Scientist: The target is a pentapeptide repeat family protein from Pseudomonadota: MHARMRDTGGNMDVEMVLKNLQGDKAVHGENLSGLDFSGQDLSGADLSGCDLSGCNFRDAKLTSSDLSDCNLQKSDFRGADLSLANLYNSDLTGAKLRRANLTHANRTMAKITKWAMKGAYITGPTAYTE

The starting binder is a nanobody, numbered sequentially along its chain: EVQLLESGGGEVQPGGSLRLSCAASGFTFRRSLMIWYRQAPGKQREWVSTIAPWGFTVYAESVKGRFTISRDNAKNTLYLQMSSLRAEDTAVYYCARKVFISSLKPSDSSYVWGQGTLVTVKP

A model of the two together, with the target as the first chain:
Amino acid sequence: MHARMRDTGGNMDVEMVLKNLQGDKAVHGENLSGLDFSGQDLSGADLSGCDLSGCNFRDAKLTSSDLSDCNLQKSDFRGADLSLANLYNSDLTGAKLRRANLTHANRTMAKITKWAMKGAYITGPTAYTE
Amino acid sequence: EVQLLESGGGEVQPGGSLRLSCAASGFTFRRSLMIWYRQAPGKQREWVSTIAPWGFTVYAESVKGRFTISRDNAKNTLYLQMSSLRAEDTAVYYCARKVFISSLKPSDSSYVWGQGTLVTVKP
């Protein structure tokens, strides 16, 4: 029986996203809402332009990743390493950022509330991706 | 496929200057964070400097104030302007880009490296 992705409406699972990102490939403009990336090493990944709302990024390593132009509403970044990440023009309304490392991240035009930022690090350790 | 090619190395007297270039192809250079590393004989590879696409730059303490990283997105080229060179700067210099390697566990990071360009600062 032909199994198609039609019922997901762009709901790739985590394994498929990781495969499609491999190398210099990008996953752009996809609906990835609700996926569980907790603990994943996504450093350097190009996920720009995606709907990542409600994703679980707890303790994920997202150093130098491209998350620009993303819907990140209500996503969970608690404990995540977003140092040097590109969050340009991304919507983080309702995102959880306690203990997240945002050192040197590009937050230009990003929607992040002052309350969400209270628990985040903006002058913590810098990940140079040695 | 991603390719990085360094050039501009050579011999220089102490206190001298060199400008290294890294020609890049096979990826969207203007959106990429780019890195210089170096490796001196018998030593491990050492981070030198990083430049983000939004203009942020950061330097290793050993080169701060003497080296300037820059980029030309129209030419897909990364630069390292080195001045006040010292004997300890003698190394093969590499440009690099971090590349995502698919993993279900956080286990690896990887880079695409160029072949390197040798900088020798005479004693």

Where does it sit?

Colleague: Across a helix and a row of loops. CDR3 meets the target's helical Glu15, Leu18 and Leu21 and nearby loops, while CDR2 covers target Leu84 and His104. Binder Arg31 and Arg97 pair with target Asp66 and Asp24, and framework Trp47 rests on target Tyr128. All structures and binding effects here are predictions, not measurements.

Scientist: Take W54F/F100L. Trp54 lies against target Leu84, Ala85, Asn86 and Asn106; Phe100 against target Leu18, Leu21, Gln22 and Leu42. Is this mutant a weaker or stronger partner?

Colleague: Much weaker, the predictions say. No reliable pose emerges. Both smaller side chains may leave space unfilled, but their effects can't be separated.

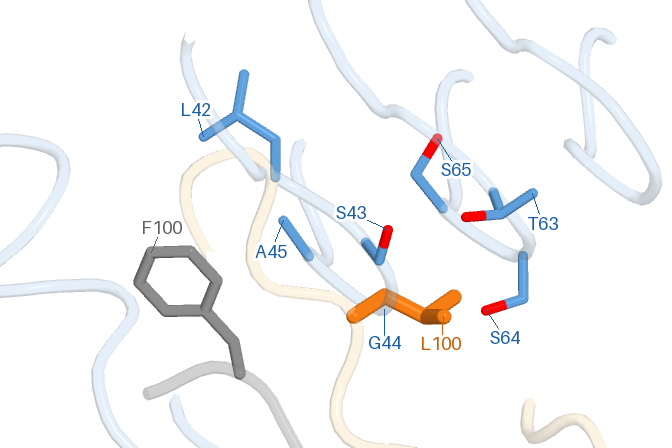
F100L laid onto the earlier pose near target Leu42 to Ala45, with the old side chain gray, the new one orange and target residues blue. These views use one predicted model apiece and draw its polar contacts as dashes; the text counts only contacts that most of the models share.

Scientist: In K105N/D108E, Lys105 and Asp108 start out just grazing target Gln40 and Asp41. Does the pair give the target a stronger partner?

Colleague: Yes, a stronger predicted partner, and it becomes the working design. Glu108 hydrogen-bonds to target Gln22, which Asn105 brushes, though Leu104 leaves target Leu18. The new bond or the removal of a positive charge could help.

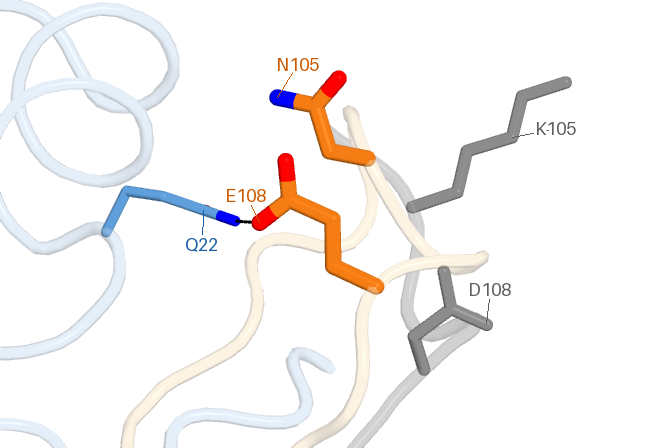
D108E and K105N beside target Gln22, with the old binder laid onto the new pose.

Scientist: Phe56 contacts target Leu84 and His104, and Phe100's pocket now includes target Ala45. Does F56L/F100T weaken or strengthen binding?

Colleague: It weakens modelled binding. Leu56 keeps only target His104. Thr100 hydrogen-bonds to the target backbone at Ser43 and Ala45 but loses Leu18 and Gln22, and the bonds from binder Ser102 and Glu108 to Gln22 go too. The new polar contacts probably can't replace the ring.

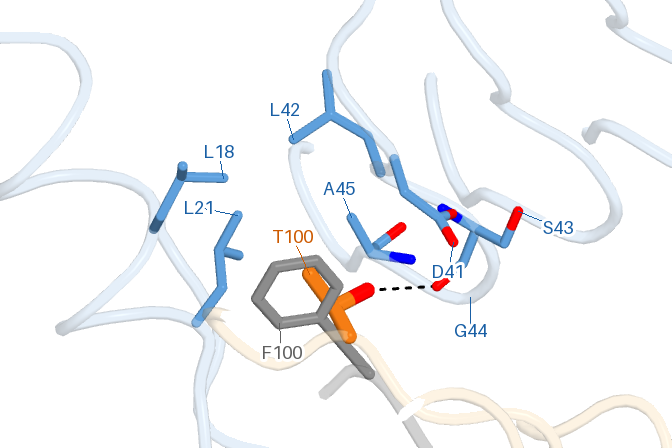
F100T among target Leu18, Leu21, Leu42, Ser43 and Ala45.

Scientist: Leu33 shares target Leu84 with Phe56. In which direction does L33Y/F56T push binding?

Colleague: Nowhere much, as computed, so neither edit is kept. Tyr33 adds target Ser64 and a hydrogen bond to Leu84's backbone, while Thr56 touches only target His104. Gains and losses may cancel, or both positions may be tolerant.

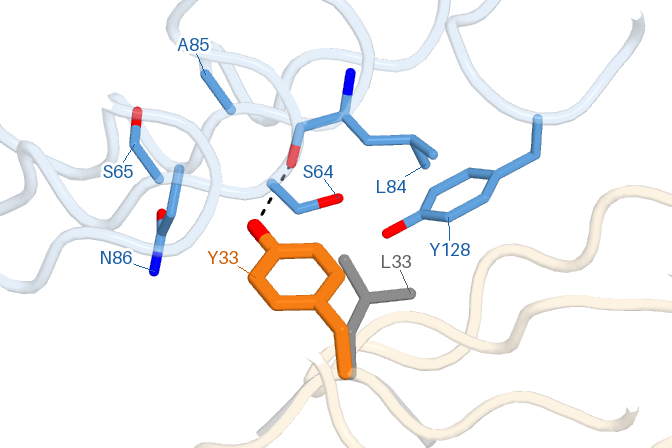
L33Y near target Ser64, Leu84 and Tyr128.

Scientist: F56V/E108D replaces the ring on target Leu84 and His104, and the glutamate bonded to target Gln22. What's its effect?

Colleague: Positive, by prediction. Val56 keeps target His104 and binder Val58 joins it there, while Asp108 has no lasting contact. A compact residue at 56 may let CDR2 settle closer, though neither edit is isolated. The working design now carries F56V/K105N, with 108 back to aspartate.

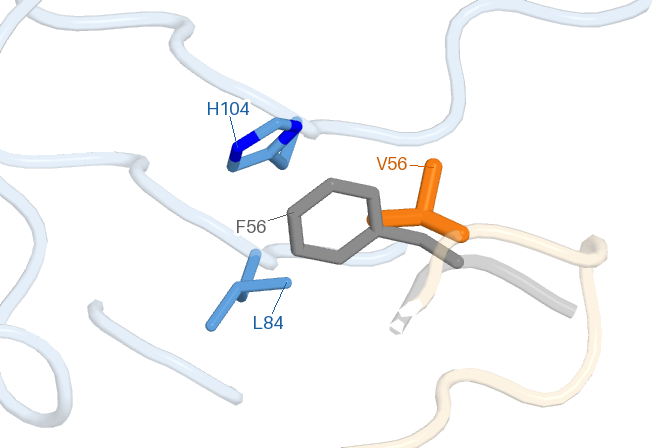
F56V beside target Leu84 and His104.

Scientist: Arg31 forms a salt bridge with target Asp66, and Val58 leans on target His104. True or false: R31D/V58R binds less tightly than the working design.

Colleague: True, far less tightly in the predictions, with no dependable pose. Asp31 would face a like charge, and Arg58 may be too bulky for its spot.

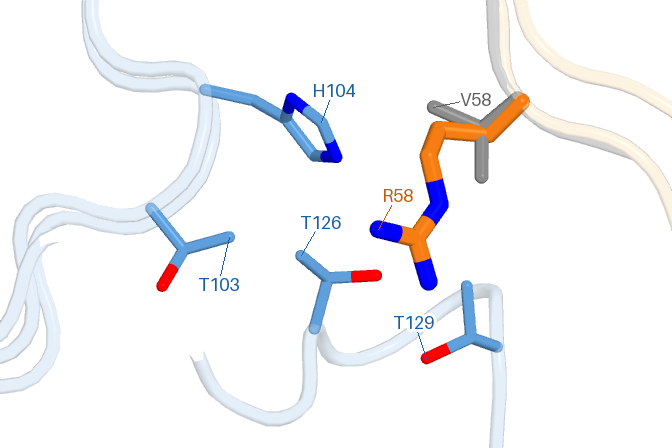
V58R laid onto the earlier pose near target His104, Thr126 and Thr129.

Scientist: Phe100 fills its pocket, and Ile101 skims target Gln22. Is F100I/I101R a weaker or stronger partner?

Colleague: A far weaker one is predicted. Ile100 touches target Leu21, Gly44 and Ala45 but loses Leu18, Gln22, Leu42 and a backbone hydrogen bond with Gly23. Arg101 finds no stable partner. A short, branched side chain seems a poor substitute for the flat ring.

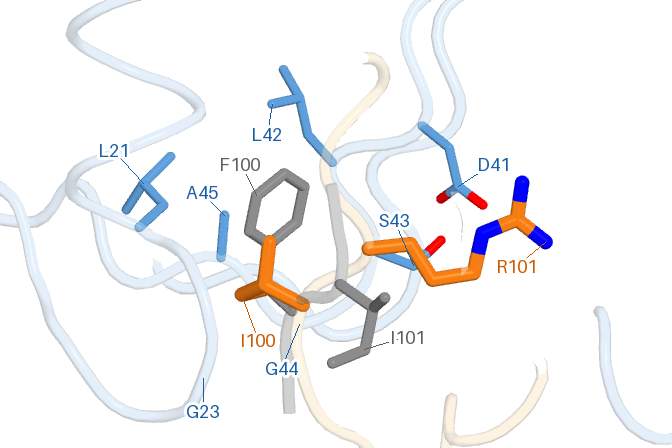
F100I and I101R near target Leu21, Gly23, Gly44 and Ala45.

Scientist: Thr50 rests on target Tyr128, and Phe100 spans target Leu18 and Leu42. Would T50V/F100S make a stronger partner?

Colleague: No, a much weaker one, as modelled. Val50 and Ser100 only brush target Leu84 and Ser43, respectively. The binder shifts and Arg31 loses its salt bridge, plausibly because emptying the pocket removes an anchor.

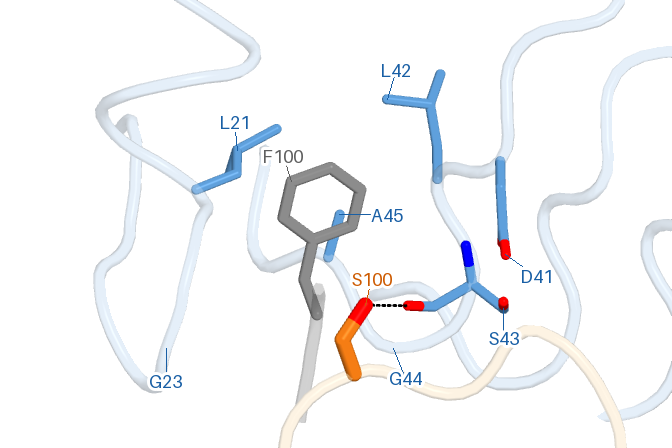
F100S near target Leu21, Leu42, Ser43 and Ala45.

Scientist: Arg31 pairs with target Asp66, and Leu33 lies against target Ser64 and Leu84. Does R31L/L33N weaken or strengthen binding?

Colleague: It sharply weakens predicted binding, and the pose is uncertain. Leucine can't form the salt bridge, and polar asparagine probably suits target Leu84 poorly. Either could be responsible.

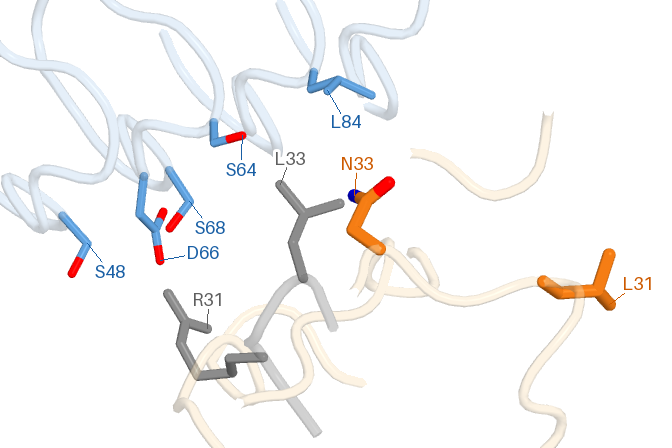
L33N and R31L near target Ser64, Asp66 and Leu84.

Scientist: R31S/F100N changes both the partner of target Asp66 and the ring against target Leu18 and Leu21. Which way does it push binding?

Colleague: Steeply downward, as computed, with no trustworthy pose to inspect. Small polar residues presumably supply neither the charge pairing nor the hydrophobic bulk.

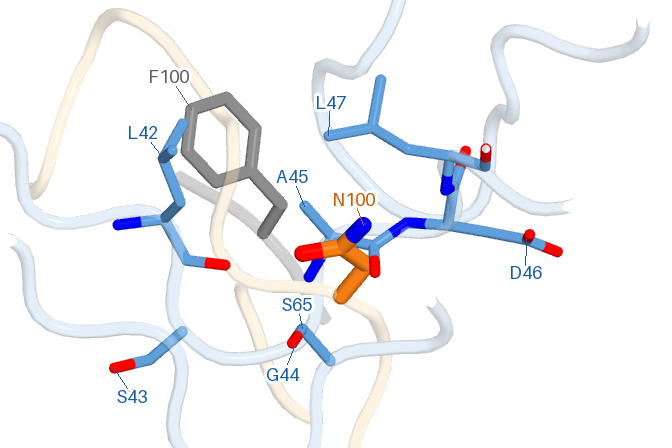
F100N laid onto the earlier pose near target Leu42 to Leu47.

Scientist: Trp54 covers the patch around target Leu84 and bonds to target His104's backbone. The binder's Leu104 touches target Glu15 and Leu18. What's the effect of W54N/L104K?

Colleague: Strongly negative, by prediction. Asn54 hardly reaches target Leu84, and Lys104 holds nothing steadily. The pose moves, and binder Lys98 pairs with target Asp41 while Arg31 loses its bridge. Lost hydrophobic packing in either loop could explain it.

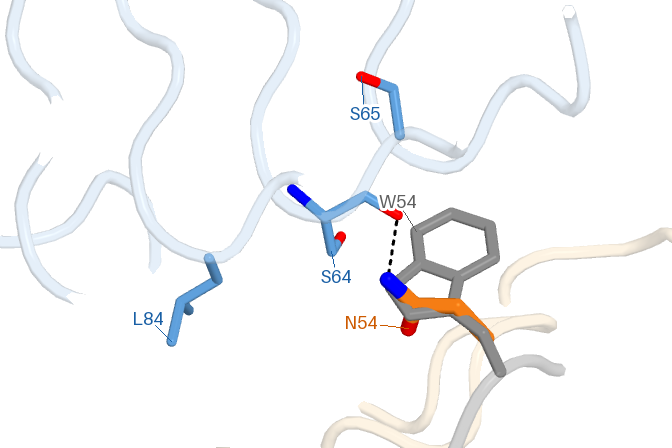
W54N near target Ser64, Ser65 and Leu84, with the old binder laid onto the new pose.

Scientist: Ile101 grazes target Gln22, and Ser102's backbone hydrogen-bonds to it. True or false: I101T/S102L binds less tightly.

Colleague: False; expected binding is roughly equal, so the working design stands. Thr101 bonds to target Gln22, and Leu102 keeps the backbone bond while adding target Leu18 and Lys19. The extra contacts bring no evident gain.

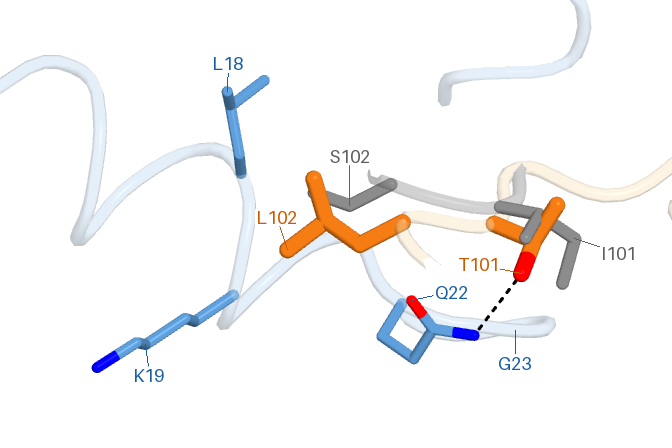
S102L and I101T beside target Leu18, Lys19 and Gln22.

Scientist: Val56 sits on target His104, with Ile101 again at the edge of target Gln22. Is V56Q/I101T a weaker or stronger partner?

Colleague: Neither, the predictions suggest, and it isn't kept. Gln56 touches and hydrogen-bonds to target His104, but Trp54 loses its bond to that residue, perhaps an even trade. Thr101 only skims target Gln22 and Asp41.

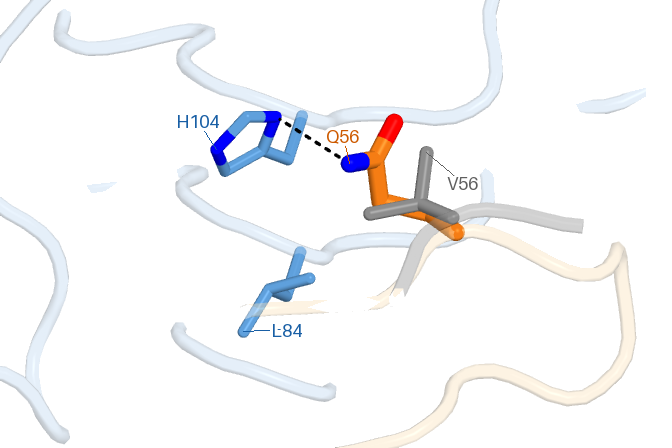
V56Q beside target Leu84 and His104.

Scientist: Gly26 lightly meets target Asp24, and Phe100 sits among the target's leucines. Does G26P/F100W give a stronger partner?

Colleague: No, a far weaker one, as modelled. Trp100 keeps most pocket contacts, losing target Ala45 and bonding to the backbone of target Asp41. Pro26 makes no lasting contact. That hardly explains so large a drop; the bigger ring may strain the fit, or proline may distort CDR1.

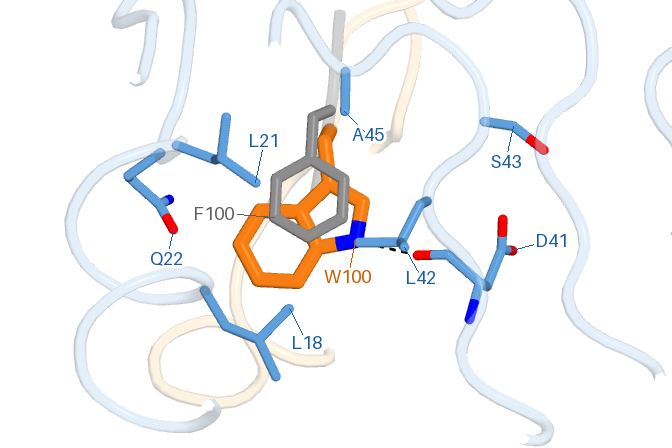
F100W among target Leu18, Leu21, Asp41 and Leu42.

Scientist: Ile101 brushes target Gln22, while Asn105 lies against it and bonds to it through the backbone. In which direction does I101V/N105E push binding?

Colleague: Upward, by prediction, and both edits join the working design. Their contacts are unchanged and don't explain the gain. A negative charge may suit nearby target Lys19, but no salt bridge appears, and Val101 could contribute.

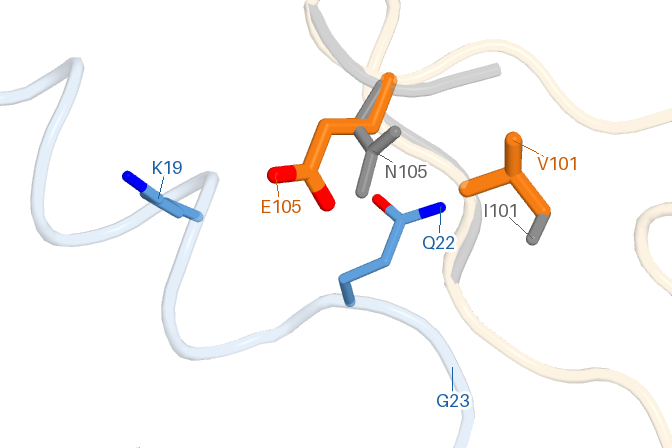
N105E and I101V near target Lys19, Gln22 and Gly23.

Scientist: Ile35 contacts target Tyr128, and Val99 target Gly23. What does I35Q/V99N do for binding?

Colleague: Negative, as computed. Both new residues keep those contacts, but binder Arg97 loses its salt bridge with target Asp24. That loss, or the cost of pulling polar amides out of water, may be the cause.

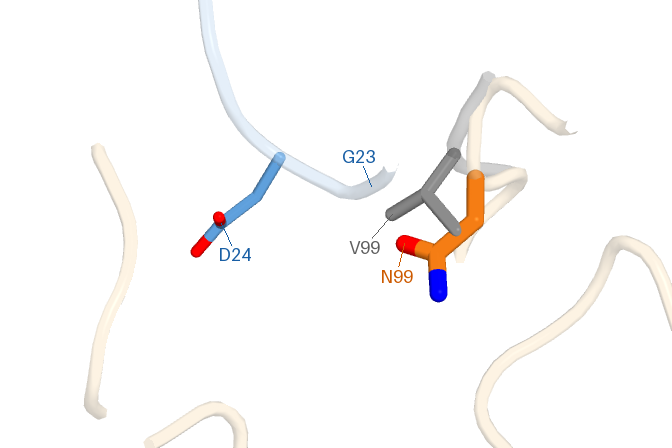
V99N beside target Gly23 and Asp24.

Scientist: Val99 rests on target Gly23, which also bonds to Phe100's backbone. True or false: V99T/F100L binds less tightly.

Colleague: True, and the predicted drop is large. Thr99 comes away, and Leu100 loses target Leu18, Gln22 and the Gly23 bond. The binder repositions, with Arg31 trading target Asp66 for Asp46. Hydrophobicity alone seems insufficient at 100, though the edit at 99 may share the blame.

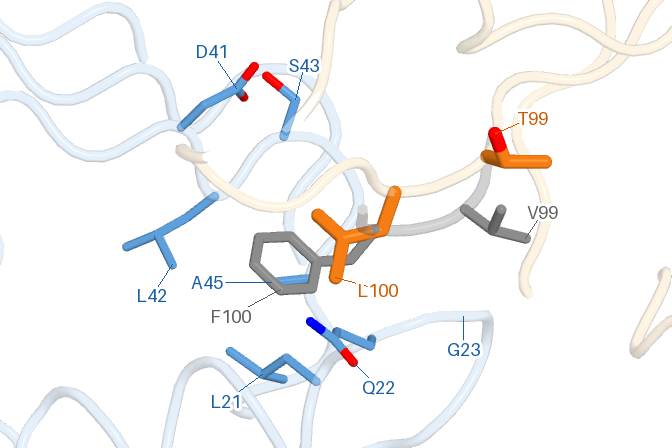
F100L and V99T near target Leu21, Gly23, Leu42 and Ala45.

Scientist: Ser102 and Glu105 both bond to target Gln22 through their backbones. Is S102F/E105K a weaker or stronger partner?

Colleague: Weaker, the predictions indicate. Phe102 keeps its bond and adds target Glu15, Leu18 and Lys19, but binder Leu104 loses its hold on that helix and Lys105 disengages. The ring may displace Leu104, and a positive charge may be unwelcome near target Lys19.

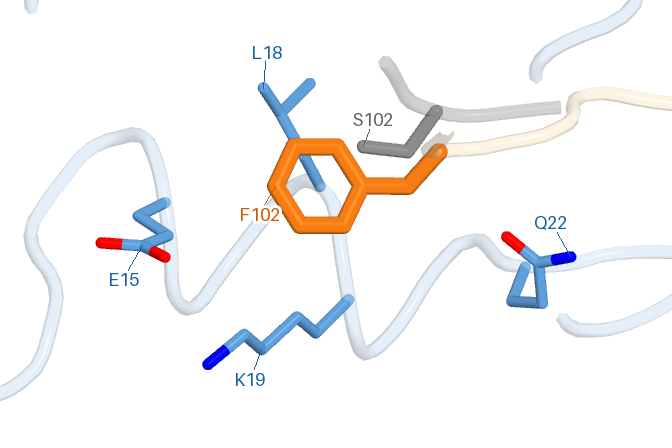
S102F beside target Glu15, Leu18, Lys19 and Gln22.

Scientist: Which design comes out best overall?

Colleague: The one carrying F56V/I101V/K105E relative to the start. It has a confidently modelled interface and far better predicted binding than the starting nanobody: EVQLLESGGGEVQPGGSLRLSCAASGFTFRRSLMIWYRQAPGKQREWVSTIAPWGVTVYAESVKGRFTISRDNAKNTLYLQMSSLRAEDTAVYYCARKVFVSSLEPSDSSYVWGQGTLVTVKP

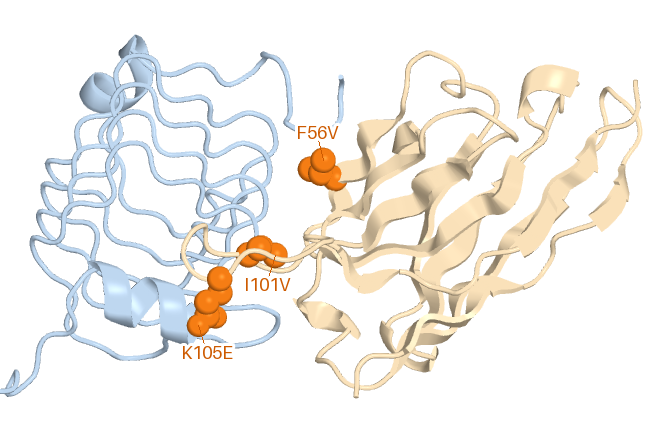
The whole final complex, with the target pale blue, the binder pale orange and the side chains that differ from the start as orange spheres.

Scientist: So what does this target want from a binder?

Colleague: The predictions favor phenylalanine at binder position 100, set among target Leu18, Leu21, Leu42 and Ala45, with its backbone bonded to Gly23. Every mutant replacing it fares worse, whether the substitute is polar, aliphatic or larger. They also favor Trp54's broad ring over the patch around target Leu84, and Arg31 and Arg97 opposite target Asp66 and Asp24. Edits come in pairs throughout, so each preference is an inference.

Around those anchors, the favored binder has nonpolar residues at 35, 99 and 104, compact valines at 56 and 101, and glutamate rather than lysine at 105. Positions 56 and 101 tolerate some polar residues too. Avoid shrinking the aromatic anchors, removing the positive charge at 31, or adding bulk that displaces a neighbor, since extra contacts alone don't ensure tighter predicted binding.